# Substitutions at the interface of a nanobody with a carrier domain-containing protein

## The starting design

The starting design was a 119-residue nanobody (VHH) modelled against a helix and adjoining loops of a carrier domain-containing protein. All structures and binding effects were computed rather than measured, and may be in error.

Target sequence: MNETTDVLSLSSQVKDLVLRSLDDSSKVSIGADEELTNHGLDSIKAVSLILELEEVFDIQFADEELLTEHFSTINKIVHQLQNKLAD

Starting nanobody sequence: QVQLQESGGGLVQAGGSLRLSCAASGFTFPPRATGWYRQAPGKEREFVAWIIIGDREIYADSVKGRFTISRDNAKNTVYLQMNSLKPEDTAVYYCARLDRVGGDDYFYWGQGTQVTVSS

Predicted structure:
């Protein structure tokens, strides 16, 4: 099945995981191109989020992928996920 | 009561080596991740290295090839071997730990150990 290329589903899942990692009880929506550091995603929370993404999607990011700007927004995370899931 | 205690900092000449230790006590379960951050005067704290589940190692670009993180489970201790030290490595180095208990994440910090690299 080709469930891994559904961008809307991936974006929704990533948004939910990001909001949980931010510990924001207001359930504030975050724009998909907004810088996550501006919403309180520090480097410690980023590690937790990355580990959660690997668990949820059963993937493993390479070291150079983890420390780049490729995880600075929801859309960038979705792009990284699409690349990992498509191979 | 849980505690992370860093040691091994000090003064070293450029090109030299130091080995930092982070001893964990009072924790019941293995961590999801243990790692190191550093903070130089006037700068924000920055990521250095993590060792995570499966003994995967993650490094900041500025330290790759020079620093090695490792773990001794028998001693509940994580190490940072720092080689080819440069003056820009001068900072307070902090141990950081991520636990997951009951689906919730818990973060812990050590007190810091000073590393000074002279030219």
């Amino acid at each position: 099945m080709n469930e891994t290329t559904d961008v809307l589903s991936l974006s929704s899942q990533v948004k939910d995981l990001v909001l949980r990692s931010l510990d924001d009880s207001s359930k504030v929506s975050i724009g998909a191109d907004e810088e996550l550091t501006n919403h309180g995603l520090d480097s410690i929370k980023a590690v937790s989020l990355i580990l959660e993404l690997e668990e949820v999607f059963d993937i493993q990011f390479a070291d150079e992928e983890l420390l780049t700007e490729h995880f600075s927004t929801i859309n960038k995370i979705v792009h990284q996920l699409q690349n990992k899931l498509a191979d | 009561q849980v505690q992370l205690q860093e040691s091994g900092g000090g003064l070293v000449q450029a090109g030299g080596s130091l080995r930092l230790s982070c001893a964990a006590s009072g924790f019941t379960f293995p961590p999801r991740a243990t790692g190191w951050y550093r903070q130089a005067p006037g700068k924000e704290r920055e990521f250095v290295a993590w060792i995570i589940i499966g003994d995967r190692e993650i490094y900041a670009d500025s330290v790759k090839g020079r620093f090695t993180i490792s773990r001794d489970n028998a001693k509940n201790t994580v190490y940072l071997q720092m080689n080819s030290l440069k003056p820009e490595d001068t900072a307070v180095y902090y141990c950081a730990r991520l636990d997951r208990v009951g689906g919730d994440d818990y973060f812990y910090w050590g007190q810091g150990t000073q590393v000074t690299v002279s030219s």

Residues are numbered sequentially along each chain, not by an antibody scheme. In the binder's CDR3, Leu98 and Asp105 met target Ser48, Phe107 lay against Ile44, and Arg100 paired with Glu52 and Glu55. CDR1 Arg32 also paired with target Glu55. In CDR2, Trp50 covered target Val47, Ile58 met Leu66 and Leu67, and Arg56 reached Glu54, Gln60 and Phe61. Framework residues Tyr37, Phe47 and Trp109 added contacts around target Ser43, Ile44 and Leu67. Each variant was compared with the baseline, the best design up to that point.

## Around target Ser48 and Leu66

Binder aspartate 105, which hydrogen-bonded to target Ser48, was changed to serine. Upon this substitution, the complex was predicted to form less readily. The variant could not be placed reliably on the target, so its contacts offered no explanation.

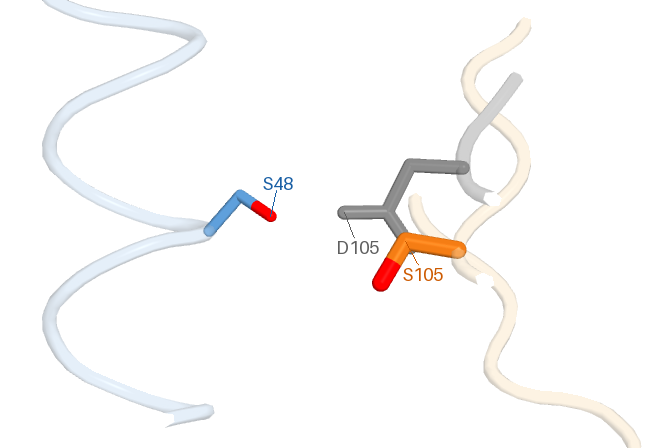
Aspartate 105 to serine beside target Ser48, with the old side chain in gray, the new one in orange and the target in blue. Dashes in these pictures mark polar contacts in a single prediction; the discussion ignores those that don't recur across predictions.

Aspartate 105 to proline replaced the same partner of target Ser48. Against the target, this variant was predicted to perform worse than the baseline. Again no dependable binding arrangement emerged. Proline lacks the carboxylate and restricts the backbone, either of which could have mattered.

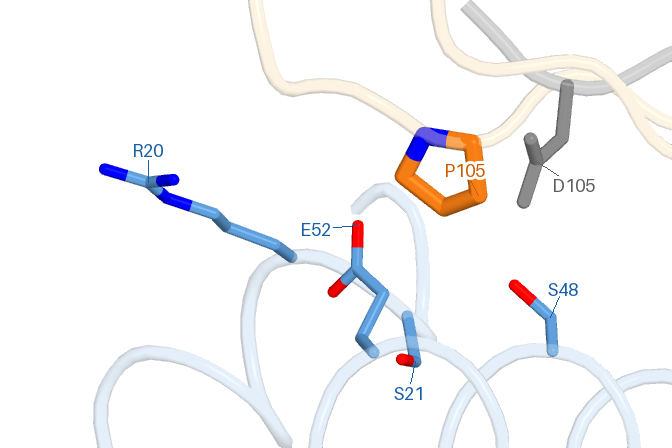
Aspartate 105 to proline, with target Arg20, Ser21, Ser48 and Glu52.

Binder leucine 98, which rested against target Ser48, was changed to serine. In this variant, predicted recognition of the target was poorer than in the baseline. Its position on the target was uncertain, although a small polar side chain would plausibly fill the space less well than leucine.

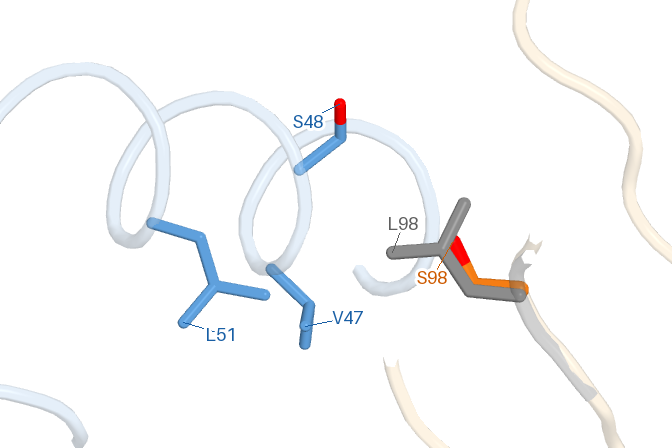
Leucine 98 to serine, superimposed on the earlier design's pose, with target Val47, Ser48 and Leu51.

Binder isoleucine 58, in contact with target Leu66 and Leu67, was changed to asparagine. The complex was predicted to form about as readily as before, and the baseline was retained. Asn58 stayed against target Leu66 and hydrogen-bonded to its backbone. Binder Glu57 and Phe107 gained contacts with target Asp63 and Lys45, respectively, while binder Phe47 left target Leu67. These gains and losses may have offset one another.

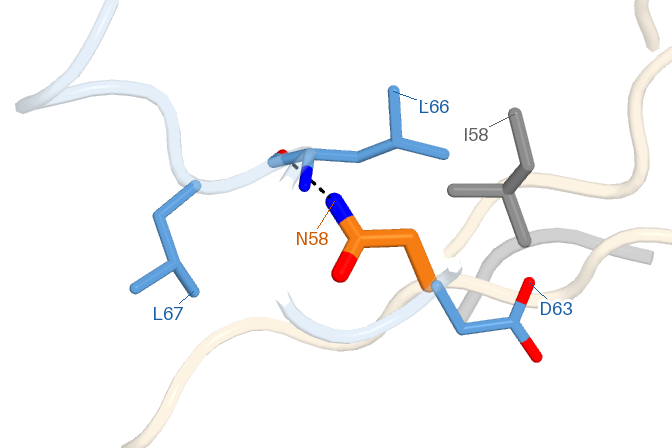
Isoleucine 58 to asparagine, with target Asp63, Leu66 and Leu67.

## CDR3 along the target helix

Binder phenylalanine 107, which lay against target Ile44, was changed to valine. This variant was predicted to perform far better against the target and became the baseline. Val107 still touched Ile44, while binder Phe47 shifted from target Leu67 to Ser43, and binder Arg56 gained contact with target Asp63 and Leu66. The smaller hydrophobic side chain may have allowed the whole nanobody to settle more favorably.

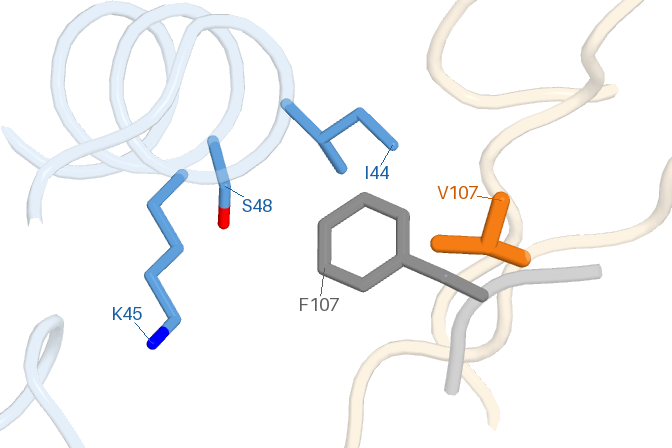
Phenylalanine 107 to valine, with target Ile44, Lys45 and Ser48.

On this baseline, binder aspartate 105, still hydrogen-bonded to target Ser48, was changed to histidine. Predicted recognition of the target was far poorer. His105 lay against and hydrogen-bonded to target Ser48 and Glu52, but among other shifts, binder Tyr37 and Phe47 lost their packing against target Ser43. The larger ring may have gained local contacts at the expense of the framework's fit.

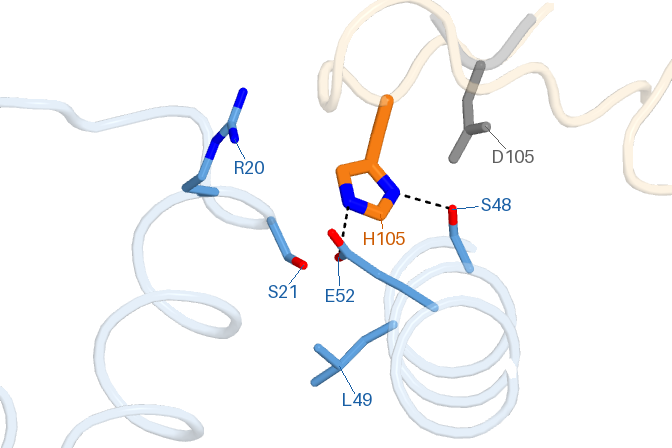
Aspartate 105 to histidine, with target Arg20, Ser21, Ser48, Leu49 and Glu52.

Binder arginine 100, salt-bridged to target Glu52 and Glu55, was changed to serine. Upon this substitution, the complex was expected to form about as readily, and arginine was kept. Ser100 made no persistent contact with the target. The salt bridges may have contributed little overall, as often happens when charged groups can interact with water instead.

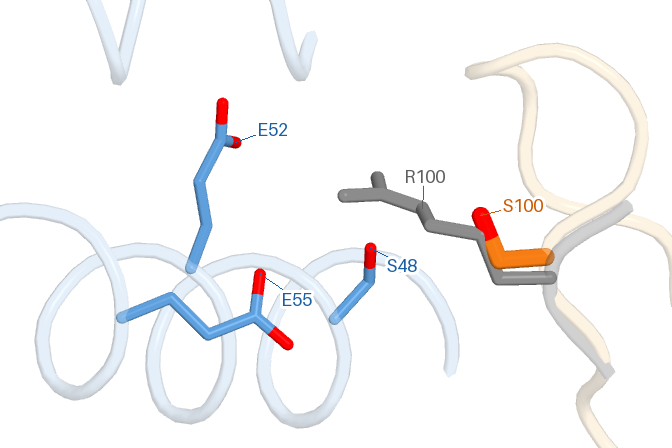
Arginine 100 to serine, with target Ser48, Glu52 and Glu55.

Binder valine 107, which touched target Ile44, was changed to glutamine. Against the target, the variant was predicted to perform worse than the baseline. Gln107 still reached Ile44, but the contacts that binder Phe47 and Arg56 had gained with valine disappeared. A longer, polar side chain probably suited this hydrophobic spot less well.

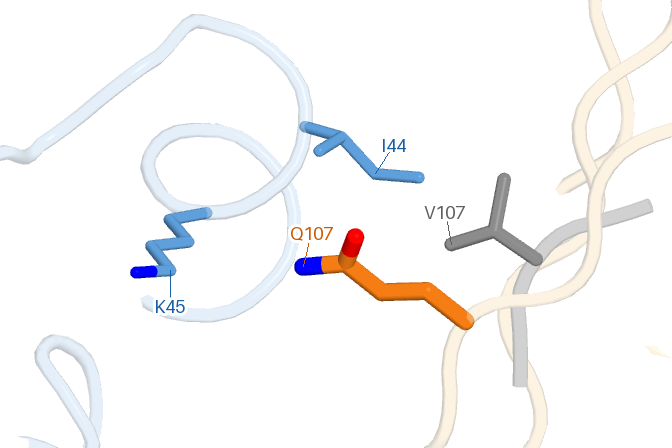
Valine 107 to glutamine, with target Ile44 and Lys45.

Arginine 100 to glycine removed the binder side chain that paired with target Glu52 and Glu55. In this variant, computed recognition was about equal to that of the baseline, which stayed in place. Like serine, glycine had no lasting target contact, supporting the inference that these salt bridges were dispensable in this background.

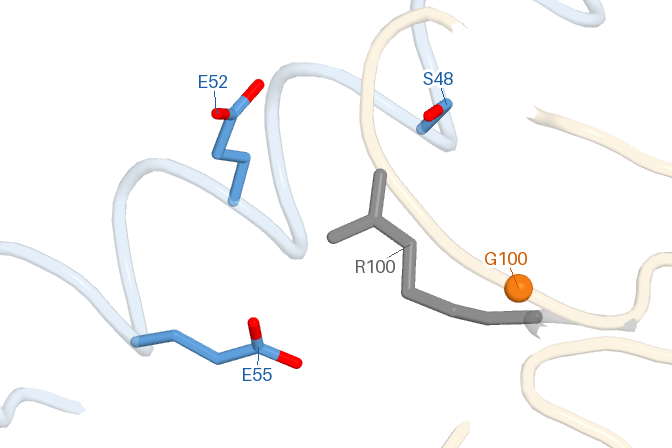
Arginine 100 to glycine, with target Ser48, Glu52 and Glu55.

## CDR2 and CDR1

Binder glutamate 57, whose backbone hydrogen-bonded to target Asp63, was changed to threonine. Upon this substitution, the complex was predicted to form more readily, and Thr57 joined Val107 in the baseline. The backbone bond persisted, so the contacts did not explain the gain. Removing a negative charge near Asp63 and its acidic neighbors may have relieved repulsion.

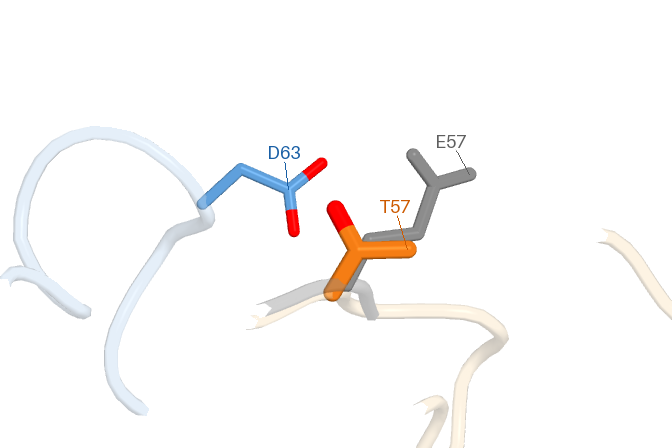
Glutamate 57 to threonine, with target Asp63.

Binder tryptophan 50, which now covered target Ile44 and Val47, was changed to phenylalanine. The variant was predicted to perform far worse than the baseline. Phe50 kept those contacts and also touched target Ser43. However, binder Tyr37 lost its hydrogen bond to Ser43, and binder Ile52 and Trp109 parted from target Leu51 and Ile44, respectively. The larger indole ring probably maintained a spacing that suited its neighbors.

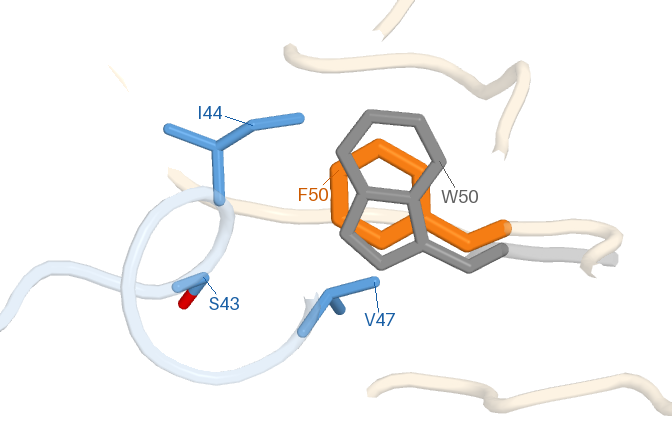
Tryptophan 50 to phenylalanine, with target Ser43, Ile44 and Val47.

Binder arginine 32, which lay against target Leu51 and paired with Glu55, was changed to serine. Predicted recognition was improved over the baseline, and the substitution was carried forward. Ser32 only grazed Leu51, while binder Arg100 settled against target Ser48, Leu51 and Glu52, and binder Arg56 left target Asp63. Arg32 and Arg100 may have been crowding each other near target Glu55.

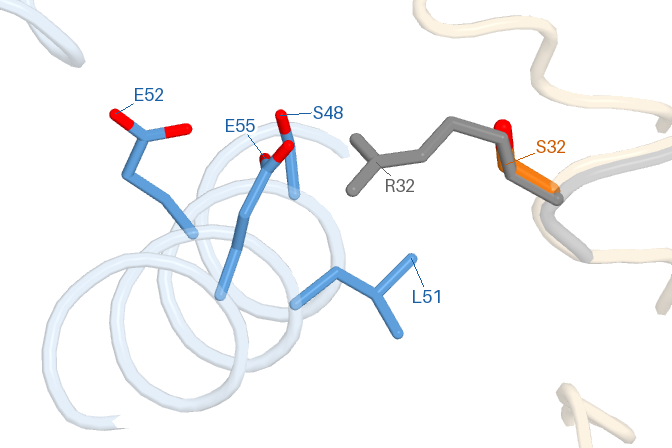
Arginine 32 to serine, with target Ser48, Leu51, Glu52 and Glu55.

## The Phe61 loop and helix face of the target

Binder arginine 56 was changed to tryptophan. The arginine had formed a salt bridge with target Glu54, hydrogen-bonded to the Phe61 backbone and lain against Gln60 and Leu66. Upon this substitution, the complex was predicted to form far less readily. No reliable placement was obtained, but a rigid, neutral ring would be unlikely to reproduce those polar interactions.

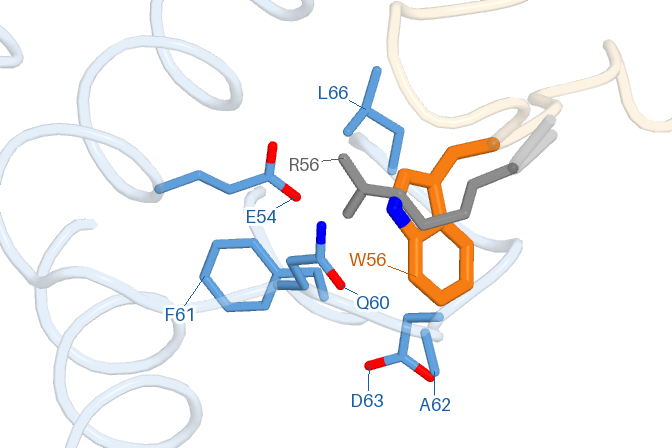
Arginine 56 to tryptophan, with target Glu54, Gln60, Phe61, Ala62, Asp63 and Leu66.

Arginine 56 to isoleucine put a branched hydrocarbon where the binder had engaged target Glu54 and the Phe61 backbone. Against the target, this variant was expected to perform far worse than the baseline. Ile56 touched target Ala62 and Asp63 instead, apparently lacking the reach, charge and hydrogen-bond donors to hold the original partners.

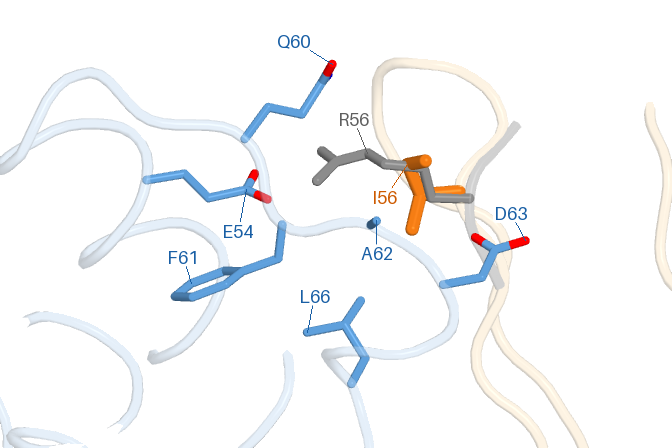
Arginine 56 to isoleucine, with target Glu54, Gln60, Phe61, Ala62, Asp63 and Leu66.

Binder leucine 98, still resting on target Ser48, was changed to tyrosine. In this variant, modelled recognition was poorer than in the baseline. Tyr98 spread across target Val47, Ser48 and Leu51 and hydrogen-bonded to Ser48. Binder Arg100 lost its packing on Ser48 and Leu51 and its salt bridge to Glu52. Since Arg100 had earlier been dispensable, these losses may have been a sign of crowding more than the cause of the decline.

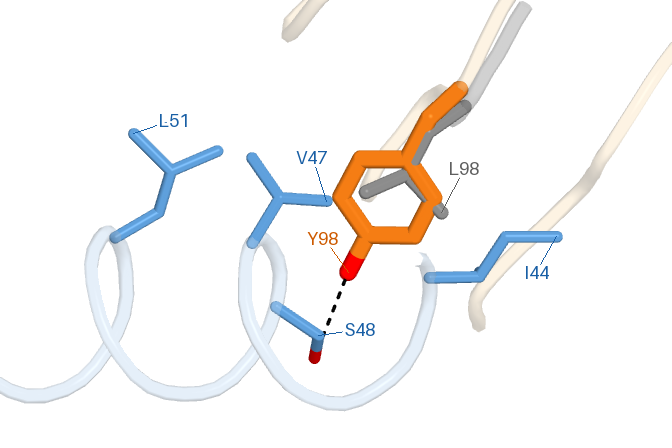
Leucine 98 to tyrosine, with target Ile44, Val47, Ser48 and Leu51.

Arginine 56 to lysine exchanged the binder's guanidinium group for an amine beside target Glu54, Gln60, Phe61 and Leu66. The complex was predicted to form less readily. Lys56 preserved the salt bridge, the backbone hydrogen bond and the Leu66 contact, and hydrogen-bonded to Gln60, so no missing partner explained the result. The broad, flat guanidinium may have bridged these groups with better geometry.

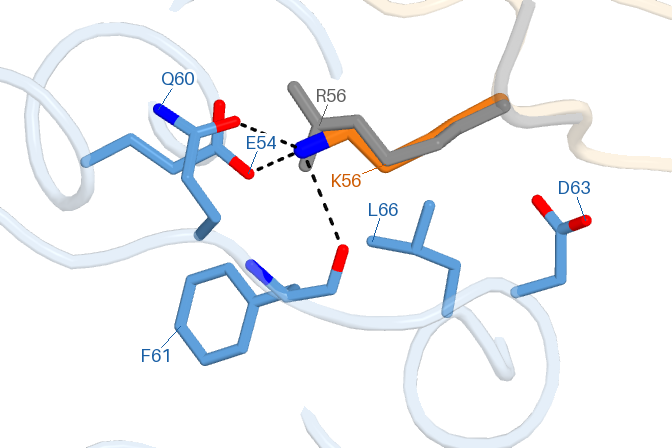
Arginine 56 to lysine, with target Glu54, Gln60, Phe61, Asp63 and Leu66.

Arginine 56 to phenylalanine placed an aromatic ring at the same binder position, facing target Glu54 and the Phe61 backbone. This variant was predicted to perform far worse than the baseline. Phe56 touched target Ile50, Phe61, Ala62, Asp63, Glu65 and Phe71 but made none of arginine's polar bonds. Binder Thr57 and Ile58 also lost their respective contacts with target Asp63 and Leu66. Broad packing seemingly could not compensate.

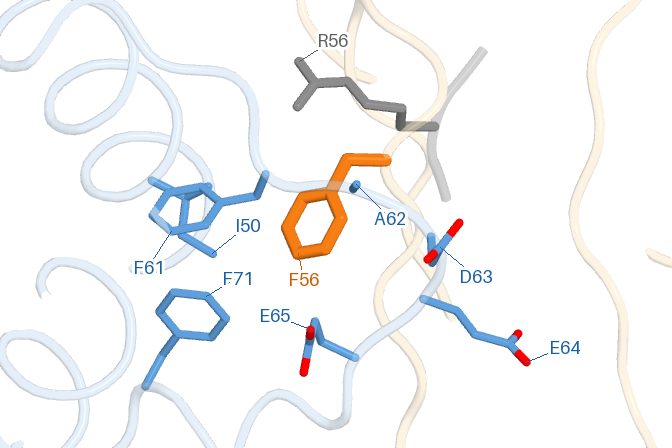
Arginine 56 to phenylalanine, with target residues including Ile50, Phe61, Asp63 and Phe71.

Binder aspartate 105, the hydrogen-bond partner of target Ser48, was changed to alanine. Predicted recognition was poorer than in the baseline. Ala105 made only marginal contact with Ser48, although binder Tyr37 and Arg56 gained contacts with target Ile44 and Asp63, respectively. Together with serine, proline and histidine, this suggested a preference for a compact carboxylate here.

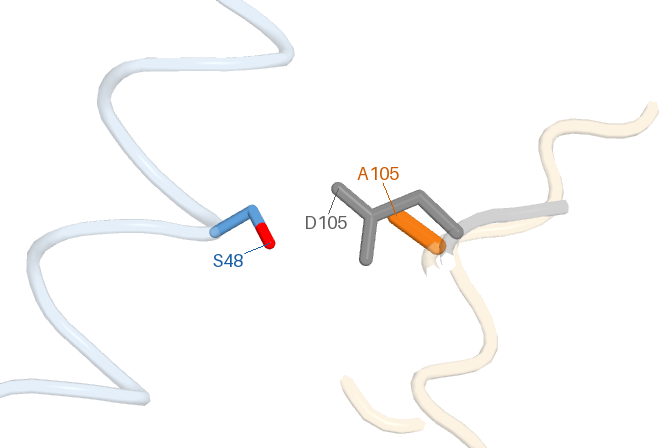
Aspartate 105 to alanine, with target Ser48.

Binder isoleucine 52, which sat against target Leu51, was changed to tyrosine. Upon this substitution, the complex was predicted to form far less readily. Tyr52 reached target Ile50, Leu51 and Leu66, and binder Tyr37 and Leu98 also gained packing, so the contacts did not account for the decline. The ring may have been too bulky, or its hydroxyl poorly accommodated among hydrophobic residues.

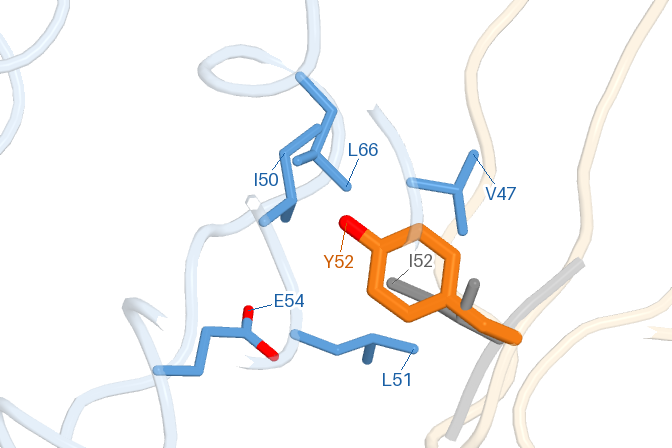
Isoleucine 52 to tyrosine, with target Val47, Ile50, Leu51, Glu54 and Leu66.

## The interface as a whole

The best design combined phenylalanine 107 to valine, glutamate 57 to threonine and arginine 32 to serine. It was predicted to bind far better than the starting design, and its interface was modelled with confidence.

Final nanobody sequence: QVQLQESGGGLVQAGGSLRLSCAASGFTFPPSATGWYRQAPGKEREFVAWIIIGDRTIYADSVKGRFTISRDNAKNTVYLQMNSLKPEDTAVYYCARLDRVGGDDYVYWGQGTQVTVSS

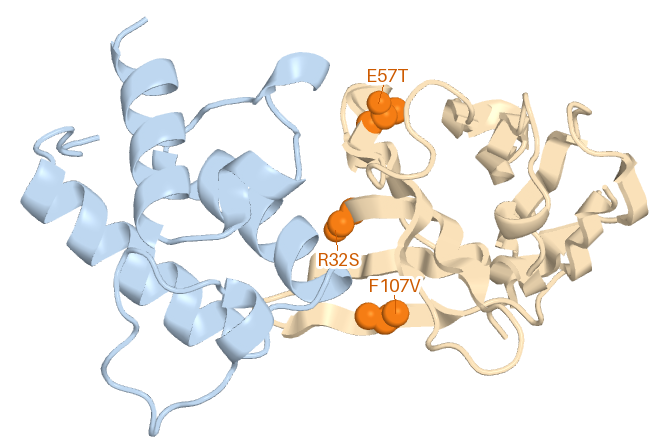
The final complex, with the target in pale blue, the binder in pale orange and the side chains that differ from the start as orange spheres.

Along the target helix, the predictions favored hydrophobic binder side chains of closely matched size: valine at 107 against Ile44, tryptophan at 50 over Ile44 and Val47, isoleucine at 52 against Leu51, and leucine at 98 against Ser48. Framework Tyr37, Phe47 and Trp109 bordered this patch but were not varied. The favored polar anchors were binder Arg56, linking target Glu54 to the Phe61 backbone, and binder Asp105, hydrogen-bonded to target Ser48. Every replacement tried for either ranked lower, even lysine for arginine.

At binder positions 32 and 57, the predictions favored small neutral residues over the original charged ones. Position 58 tolerated asparagine, and position 100 tolerated serine or glycine, though it was tested only while Arg32 was present. The predictions argued against shrinking binder position 50, placing phenylalanine or glutamine at 107, using serine at 98, or removing the charge at 56. They also disfavored the aromatic rings tried at 52, 56, 98 and 105, even where these touched more of the target.